Student: The target is a bacterial Cupin 2 conserved barrel domain protein: MQLQTGNLFSFEGTRGVDERIDMLVTGRHVNVERIVSMGHASPEGFWYDDSRAEWVVLLSGAAALEFEEDSMLHDMSPGDYVLIEPHCRHRVAWTHAEEPTVWLAIYCER

The starting nanobody is: QLQ-numbered sequentially rather than by an antibody scheme, with this sequence: QLQLVESGGGLVQPGGSLRLSCEASGFTDSIQATYWYRQAPGKQRELVASIRIYGAAGYADSVKGRFTISRDNAKNTVYLQMNSLRPEDTAIYYCVTYAQIDHVSYMYWGKGTPVTVSS

Computed backbone of the complex, before any changes:
């Protein structure tokens, strides 16, 4: 039996792009990923629209999400989470430009 | 290393449909996301659609409700279904793959497939 262990805050910097994505759990009904961003933002007019629910928590750093159905940005600090329902269009408005922002995202089928 | 081959482009009348394909080979286990970009003559490249390896998808407002991105993991192929095509959709469409190799993130570009929408 082989244990799979790790530390969400252990990573080497982002190289080549402004986000690093690591799949932690890959299953038929759930996926878990860790995202590390440095200054990433979704391009203007670009929205995510996923058929699965997404639960995402900010573990360190700072960011804001934008939801198409809401006129206000949703600022996130460490410990904040959001449950994003299927087909709820959203985007990353900004992430901290000078320190890493670490996210944990869980995608679930309904 | 990782190679991308686009297909499915061509000439189509306004209101028509095309299905673009992007087949990946090489370090396919390293793929994290695939993107479709397009570039019309004299314009900057535009991100049109994205899909993560497990199905998280995104779209530009310009194609909302008309384009659908999908993937077939068994074939390492990502598709872009383009419906209700308009003359402004005319561009070269590029498949772009984000991959992580040895803790370094890379973006790989296909050669592009031209799409022309005109009468």
């Amino acid at each position: 039996m082989q244990l799979q262990t790790g530390n969400l805050f252990s990573f080497e910097g982002t190289r080549g792009v402004d986000e690093r994505i690591d799949m932690l759990v890959t299953g038929r009904h759930v996926n878990v990923e860790r995202i590390v961003s440095m200054g990433h933002a979704s391009p203007e007019g670009f929205w995510y629209d996923d058929s699965r629910a997404e639960w995402v928590v900010l573990l360190s750093g700072a960011a804001a999400l934008e939801f198409e159905e809401d006129s206000m940005l949703h600022d996130m600090s460490p410990g904040d989470y959001v449950l994003i329902e299927p087909h709820c269009r959203h985007r990353v408005a900004w992430t901290h430009a000078e320190e890493p922002t670490v996210w944990l995202a869980i995608y679930c089928e309904r | 290393q990782l190679q991308l081959v686009e297909s499915g482009g061509g000439l189509v009348q306004p209101g028509g449909s095309l299905r673009l394909s992007c087949e990946a080979s090489g370090f396919t286990d390293s793929i994290q996301a695939t993107y479709w970009y397009r570039q019309a003559p004299g314009k900057q490249r535009e991100l049109v659609a994205s899909i993560r390896i497990y199905g998280a998808a995104g779209y530009a407002d310009s194609v909302k409700g008309r384009f659908t991105i999908s993937r077939d993991n068994a074939k390492n192929t990502v598709y872009l279904q383009m419906n209700s095509l308009r003359p402004e959709d005319t561009a070269i469409y590029y498949c772009v793959t984000y991959a992580q190799i040895d803790h370094v993130s890379y973006m790989y570009w296909g050669k592009g497939t031209p799409v022309t929408v005109s009468s």

Where do they meet?

Tutor: The binder's CDR2 pairs backbones with target Trp47 and Asp49, while CDR3 lies along target Val17 to Ile21. All structures and binding effects here are computed, not measured.

Student: The first round changes binder methionine 107 to aspartate. What happens?

Tutor: This CDR3 methionine only grazes target Val17. The change is predicted to strengthen binding greatly and gives us our reference, the design to build on. Asp107 forms a salt bridge with target Arg15, probably positioning it for new contacts with binder Tyr35 and Tyr98.

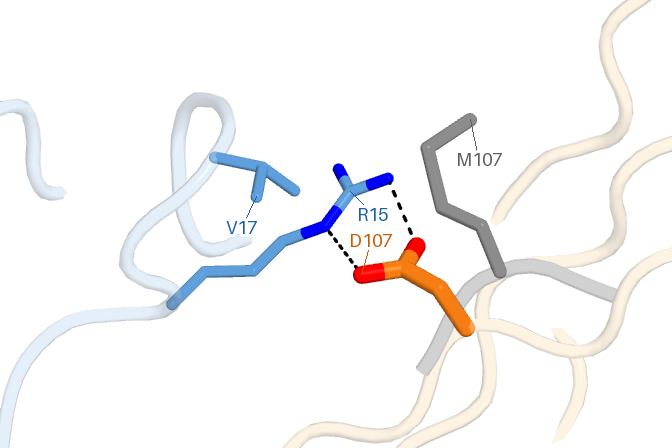
Methionine 107 to aspartate near target Arg15 and Val17, with the old side chain gray, the new orange and the target blue. These views use one predicted model apiece and draw its polar contacts as dashes; the text follows the consensus of the predictions, so the two can differ.

Student: What about tyrosine 35 to serine with tyrosine 54 to asparagine?

Tutor: Tyr35 in CDR1 hydrogen-bonds to target Arg15; Tyr54 in CDR2 rests against target Met23 and bonds to Glu33 and Tyr107. The pair comes out behind in the prediction. Ser35 loses contact and Asn54 packs less extensively; either could be responsible.

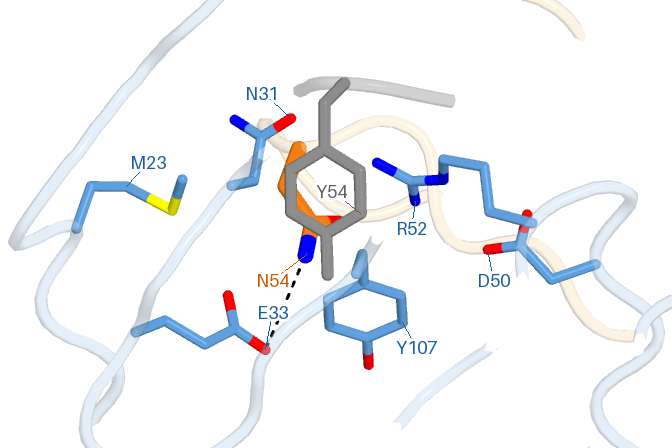
Tyrosine 54 to asparagine near target Met23, Glu33 and Tyr107.

Student: And alanine 57 to tyrosine with aspartate 102 to lysine?

Tutor: Ala57 in CDR2 pairs backbones with target Asp49; Asp102 in CDR3 brushes target Glu12. Together the changes are computed to be very unfavorable. The pairing survives, but binder Tyr35 loses target Arg15, and binder Arg52 its bridge to Glu19. Neither change can be singled out.

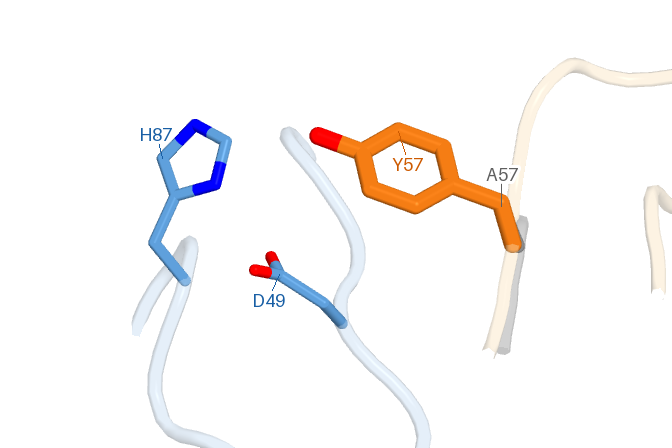
Alanine 57 to tyrosine near target Asp49.

Student: Glycine 58 to tryptophan?

Tutor: This CDR2 glycine lightly touches target Phe46, Trp47 and Tyr48. The variant is expected to be a much weaker binder. No reliable pose emerges, perhaps because the large ring has no room.

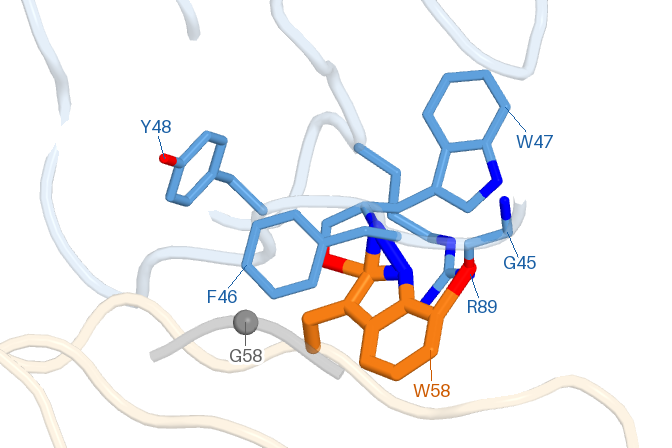
Glycine 58 to tryptophan near target Phe46, Trp47 and Tyr48.

Student: Alanine 57 to glutamine with tyrosine 98 to phenylalanine?

Tutor: Ala57 pairs with target Asp49, while Tyr98 in CDR3 lies against target Arg15 and Ile21, hydrogen-bonding to the latter's backbone. This is predicted to weaken binding sharply. Gln57 keeps the pairing, but Phe98 makes only glancing contact. The missing hydroxyl may matter, though it isn't tested alone.

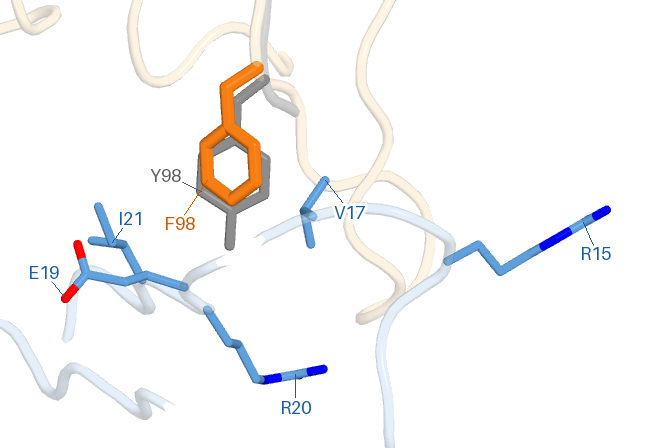
Tyrosine 98 to phenylalanine near target Arg15 and Ile21.

Student: Tyrosine 59 to methionine with serine 105 to aspartate?

Tutor: Tyr59 in CDR2 pairs backbones with target Trp47; Ser105 in CDR3 touches target Arg15. The variant comes out ahead in the prediction and becomes the reference. Met59 preserves the pairing, and Asp105 adds a salt bridge to target Arg20. That charge match plausibly helps, although either change could contribute.

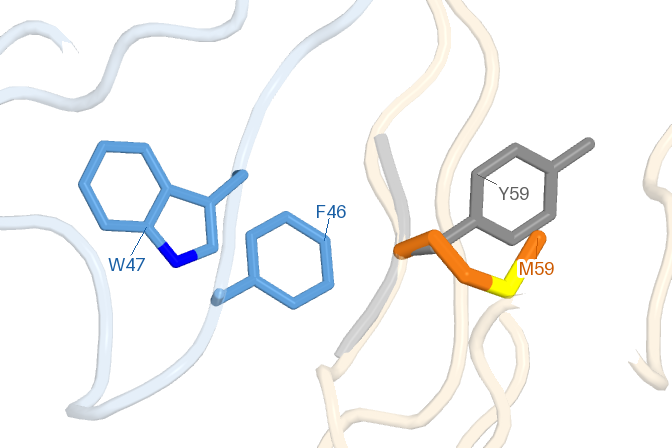
Tyrosine 59 to methionine near target Phe46 and Trp47.

Student: How does alanine 56 to arginine fare?

Tutor: Ala56 in CDR2 sits against target Asp50. Predicted binding is about the same, so alanine stays. Arg56 reaches target Tyr48 and bonds to target Tyr107, but binder Arg52 loses its own bond there, suggesting an even trade.

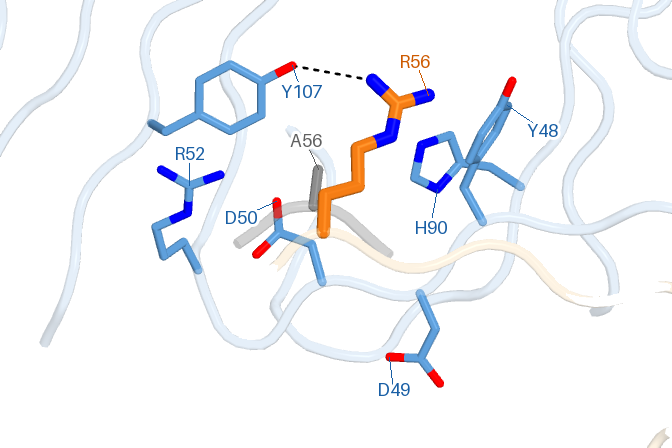
Alanine 56 to arginine near target Tyr48, Asp50 and Tyr107.

Student: Tyrosine 98 to glutamine?

Tutor: The tyrosine contacts target Arg15 and Ile21, and this replacement is computed to be unfavorable. Gln98 bonds to the backbone of target Glu19, apparently too little to replace the ring's contacts.

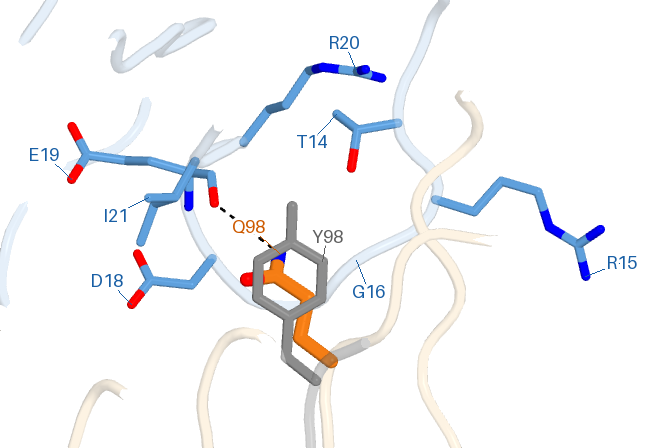
Tyrosine 98 to glutamine near target Arg15, Glu19 and Ile21.

Student: Glycine 58 to tyrosine?

Tutor: Glycine skims the target's aromatic stretch, Phe46 to Tyr48. Tyrosine comes out far behind in the prediction, with no dependable pose. Position 58 lies between two backbone-paired residues, so bulk there may pry the chains apart.

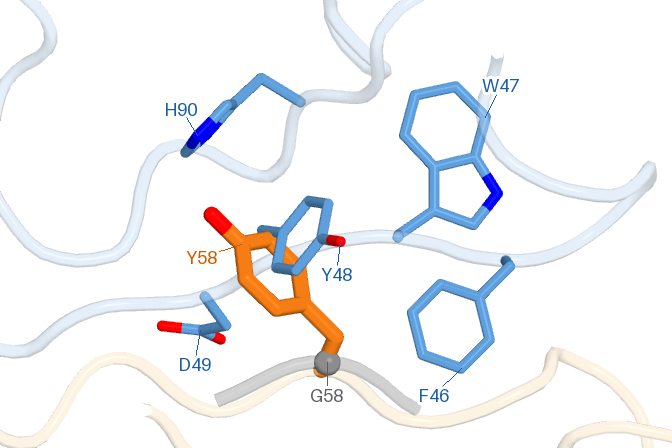
Glycine 58 to tyrosine, overlaid on the reference pose, near target Phe46, Trp47 and Tyr48.

Student: Aspartate 105 to isoleucine?

Tutor: Asp105 touches target Arg15 and bridges to Arg20. The change is predicted to weaken binding greatly. Ile105 still meets Arg20 but cannot pair with its charge, suggesting that the acid matters beside these arginines.

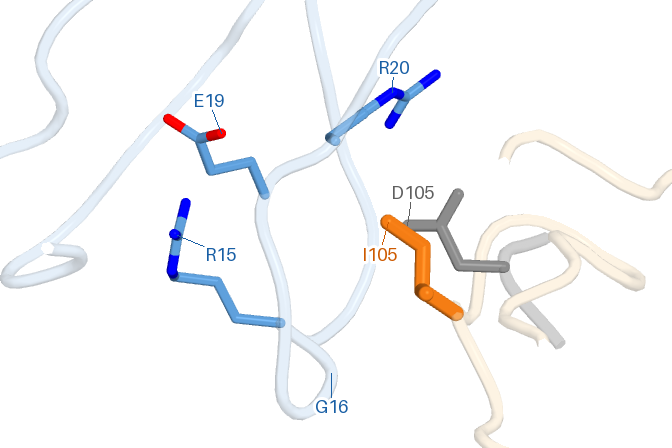
Aspartate 105 to isoleucine near target Arg15 and Arg20.

Student: Tyrosine 54 to arginine with tyrosine 98 to tryptophan?

Tutor: Tyr54 now covers target Met23, Thr26 and Asn31; Tyr98 contacts target Arg15 and Ile21. This variant is expected to be a weaker binder. Arg54 loses that packing, while Trp98 packs but lacks the backbone bond to Ile21. Either loss might explain it.

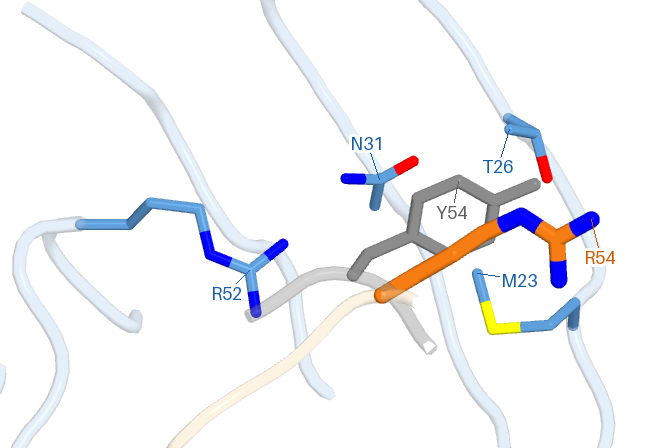
Tyrosine 54 to arginine near target Met23, Thr26 and Asn31.

Student: Tyrosine 98 to aspartate?

Tutor: Giving up the ring against target Arg15 and Ile21 for aspartate is computed to be highly unfavorable. Asp98 hardly reaches target Glu19, and binder Tyr35 loses hydrogen bonds. A short acid probably suits this spot poorly, with target Asp18 and Glu19 nearby.

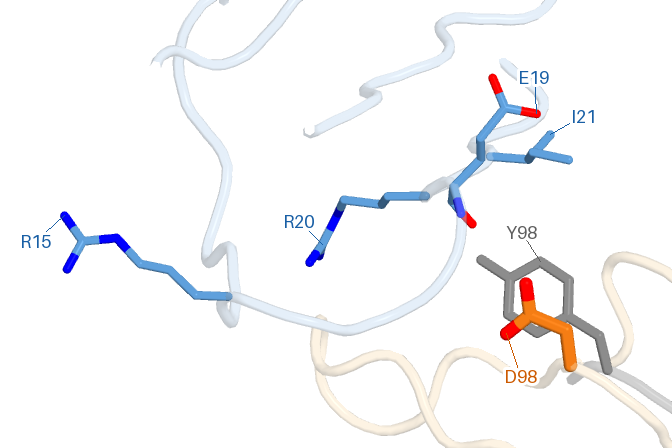
Tyrosine 98 to aspartate near target Arg15, Glu19 and Ile21.

Student: What about the binder's arginine 52 to tryptophan?

Tutor: This CDR2 arginine bridges to target Glu19 and Glu33, bonds to Tyr107 and touches Ile21. Tryptophan comes out behind in the prediction. It retains only the Ile21 packing, so the cost likely lies in the lost polar contacts.

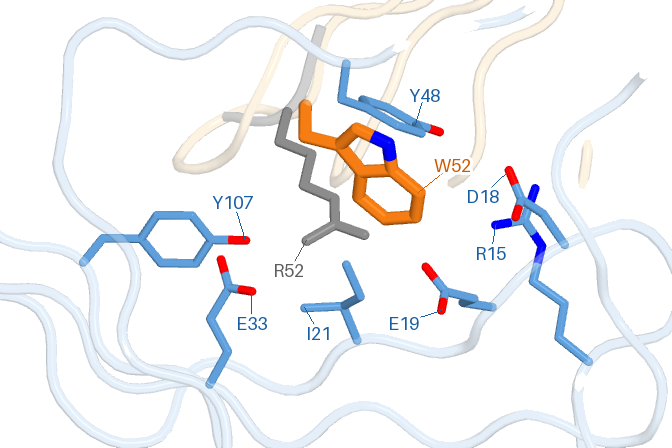
Arginine 52 to tryptophan near target Glu19, Ile21 and Glu33.

Student: Tyrosine 98 to arginine?

Tutor: Again the tyrosine starts against target Arg15 and Ile21. Arginine is predicted to strengthen binding and joins the reference. It packs against target Asp18 and hydrogen-bonds to the backbones of Arg15, Asp18 and Glu19. Its reach and multiple donors seem to suit this loop, and its charge may complement the nearby acids.

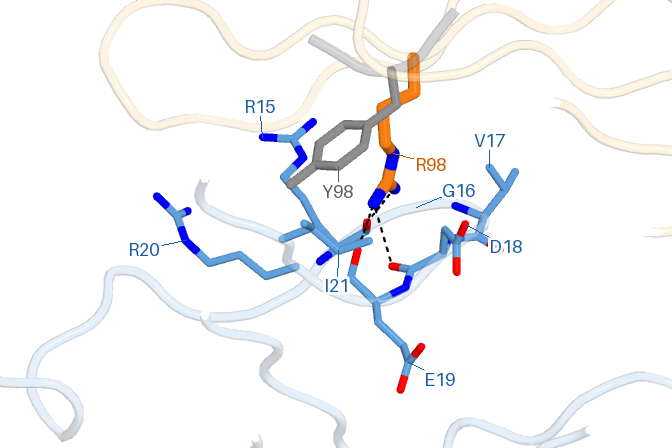
Tyrosine 98 to arginine near target Arg15, Asp18 and Glu19.

Student: Valine 104 to tryptophan?

Tutor: Val104 in CDR3 leans on target Arg15. The variant comes out level in the prediction, so valine stays. Trp104 also reaches target Glu12, but the extra contact brings no clear benefit.

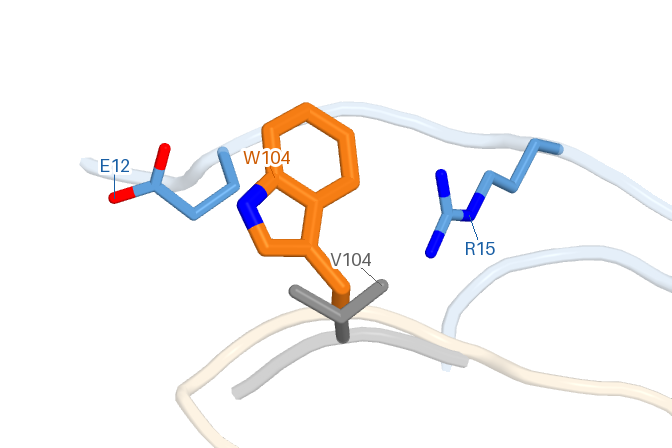
Valine 104 to tryptophan near target Glu12 and Arg15.

Student: Aspartate 107 to serine?

Tutor: In this reference, Asp107 touches target Val17 and bonds to its backbone. The serine variant is expected to be a far weaker binder. Ser107 makes no lasting contact, and binder Tyr35 loses target Val17 and Asp18, so aspartate may steady the whole loop.

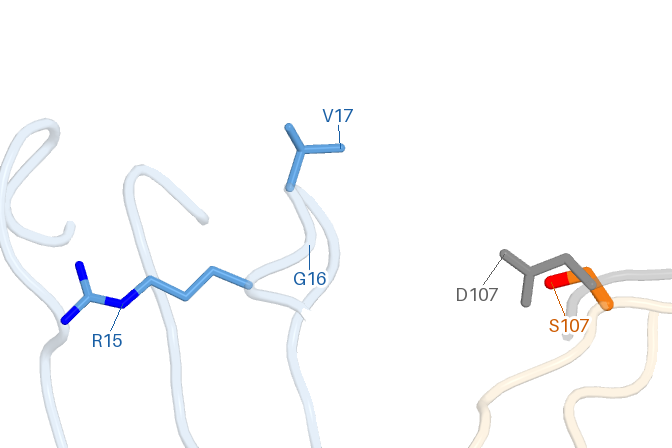
Aspartate 107 to serine near target Arg15 and Val17.

Student: Alanine 57 to isoleucine with arginine 98 to glutamate?

Tutor: Ala57 pairs with target Asp49, and Arg98 grips the target loop's backbone. The combination is computed to be strongly unfavorable. Ile57 keeps its pairing; Glu98 bridges to target Arg15 and bonds to Ile21's backbone, but arginine's bonds vanish. That loss, or bulk at 57, could outweigh the new bridge.

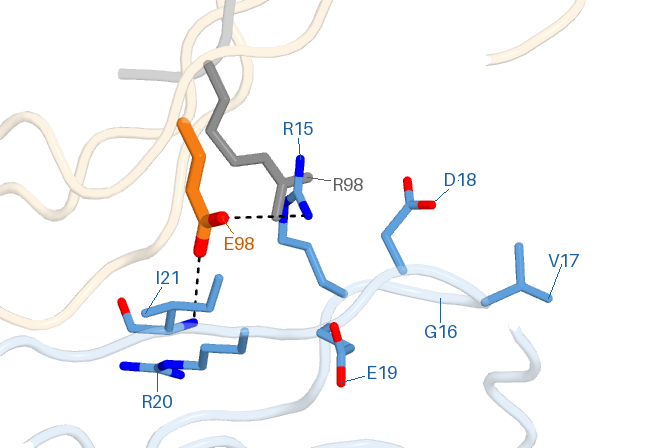
Arginine 98 to glutamate near target Arg15, Asp18 and Ile21.

Student: Tyrosine 54 to valine?

Tutor: Tyr54 rests on target Met23 and Thr26. The change is computed to be roughly neutral, and the reference stands. Val54 meets target Met23 and Asn31, suggesting that a smaller nonpolar side chain suffices.

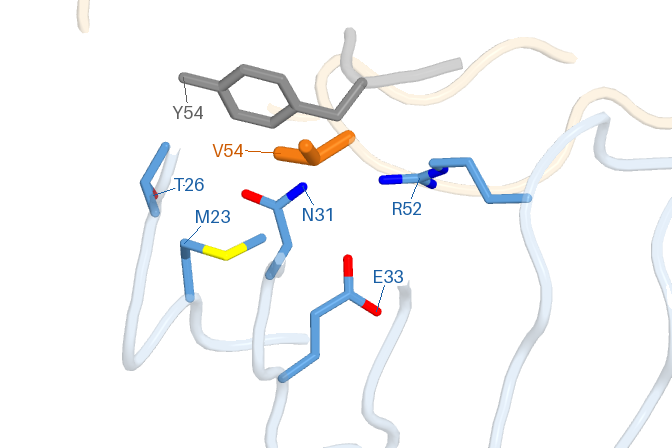
Tyrosine 54 to valine near target Met23, Thr26 and Asn31.

Student: Which design is best overall?

Tutor: The one carrying Met59, Arg98, Asp105 and Asp107, expected to be a much stronger binder than the start: QLQLVESGGGLVQPGGSLRLSCEASGFTDSIQATYWYRQAPGKQRELVASIRIYGAAGMADSVKGRFTISRDNAKNTVYLQMNSLRPEDTAIYYCVTRAQIDHVDYDYWGKGTPVTVSS

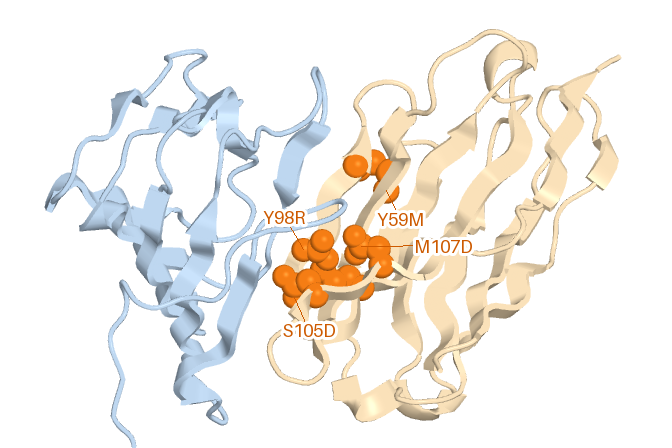
The final complex, with the target pale blue, the binder pale orange and side chains that differ from the start as orange spheres.

Student: What does this target want from a binder?

Tutor: The predictions favor a CDR3 matched to the target stretch from Arg15 to Arg20: arginine at 98 for backbone hydrogen bonds, and aspartates at 105 and 107. Both acids first form salt bridges but end up in hydrogen bonds involving backbone, so their exact partners are less certain than their value.

In CDR2, they favor arginine at 52 facing target Glu33, glycine at 58, and backbone pairing through 57 and 59. Position 54 accepts tyrosine or valine against target Met23. Binder Tyr35 supports the target loop, while framework Leu47, Asp61 and Lys64 meet target Phe46, Arg89 and Glu68, respectively, though these framework positions are untested.

The predictions discourage bulky rings at 58, aspartate or glutamine at 98, and removing the charges at 52, 105 or 107. Larger residues at 57 also merit caution, although they appear only alongside other changes.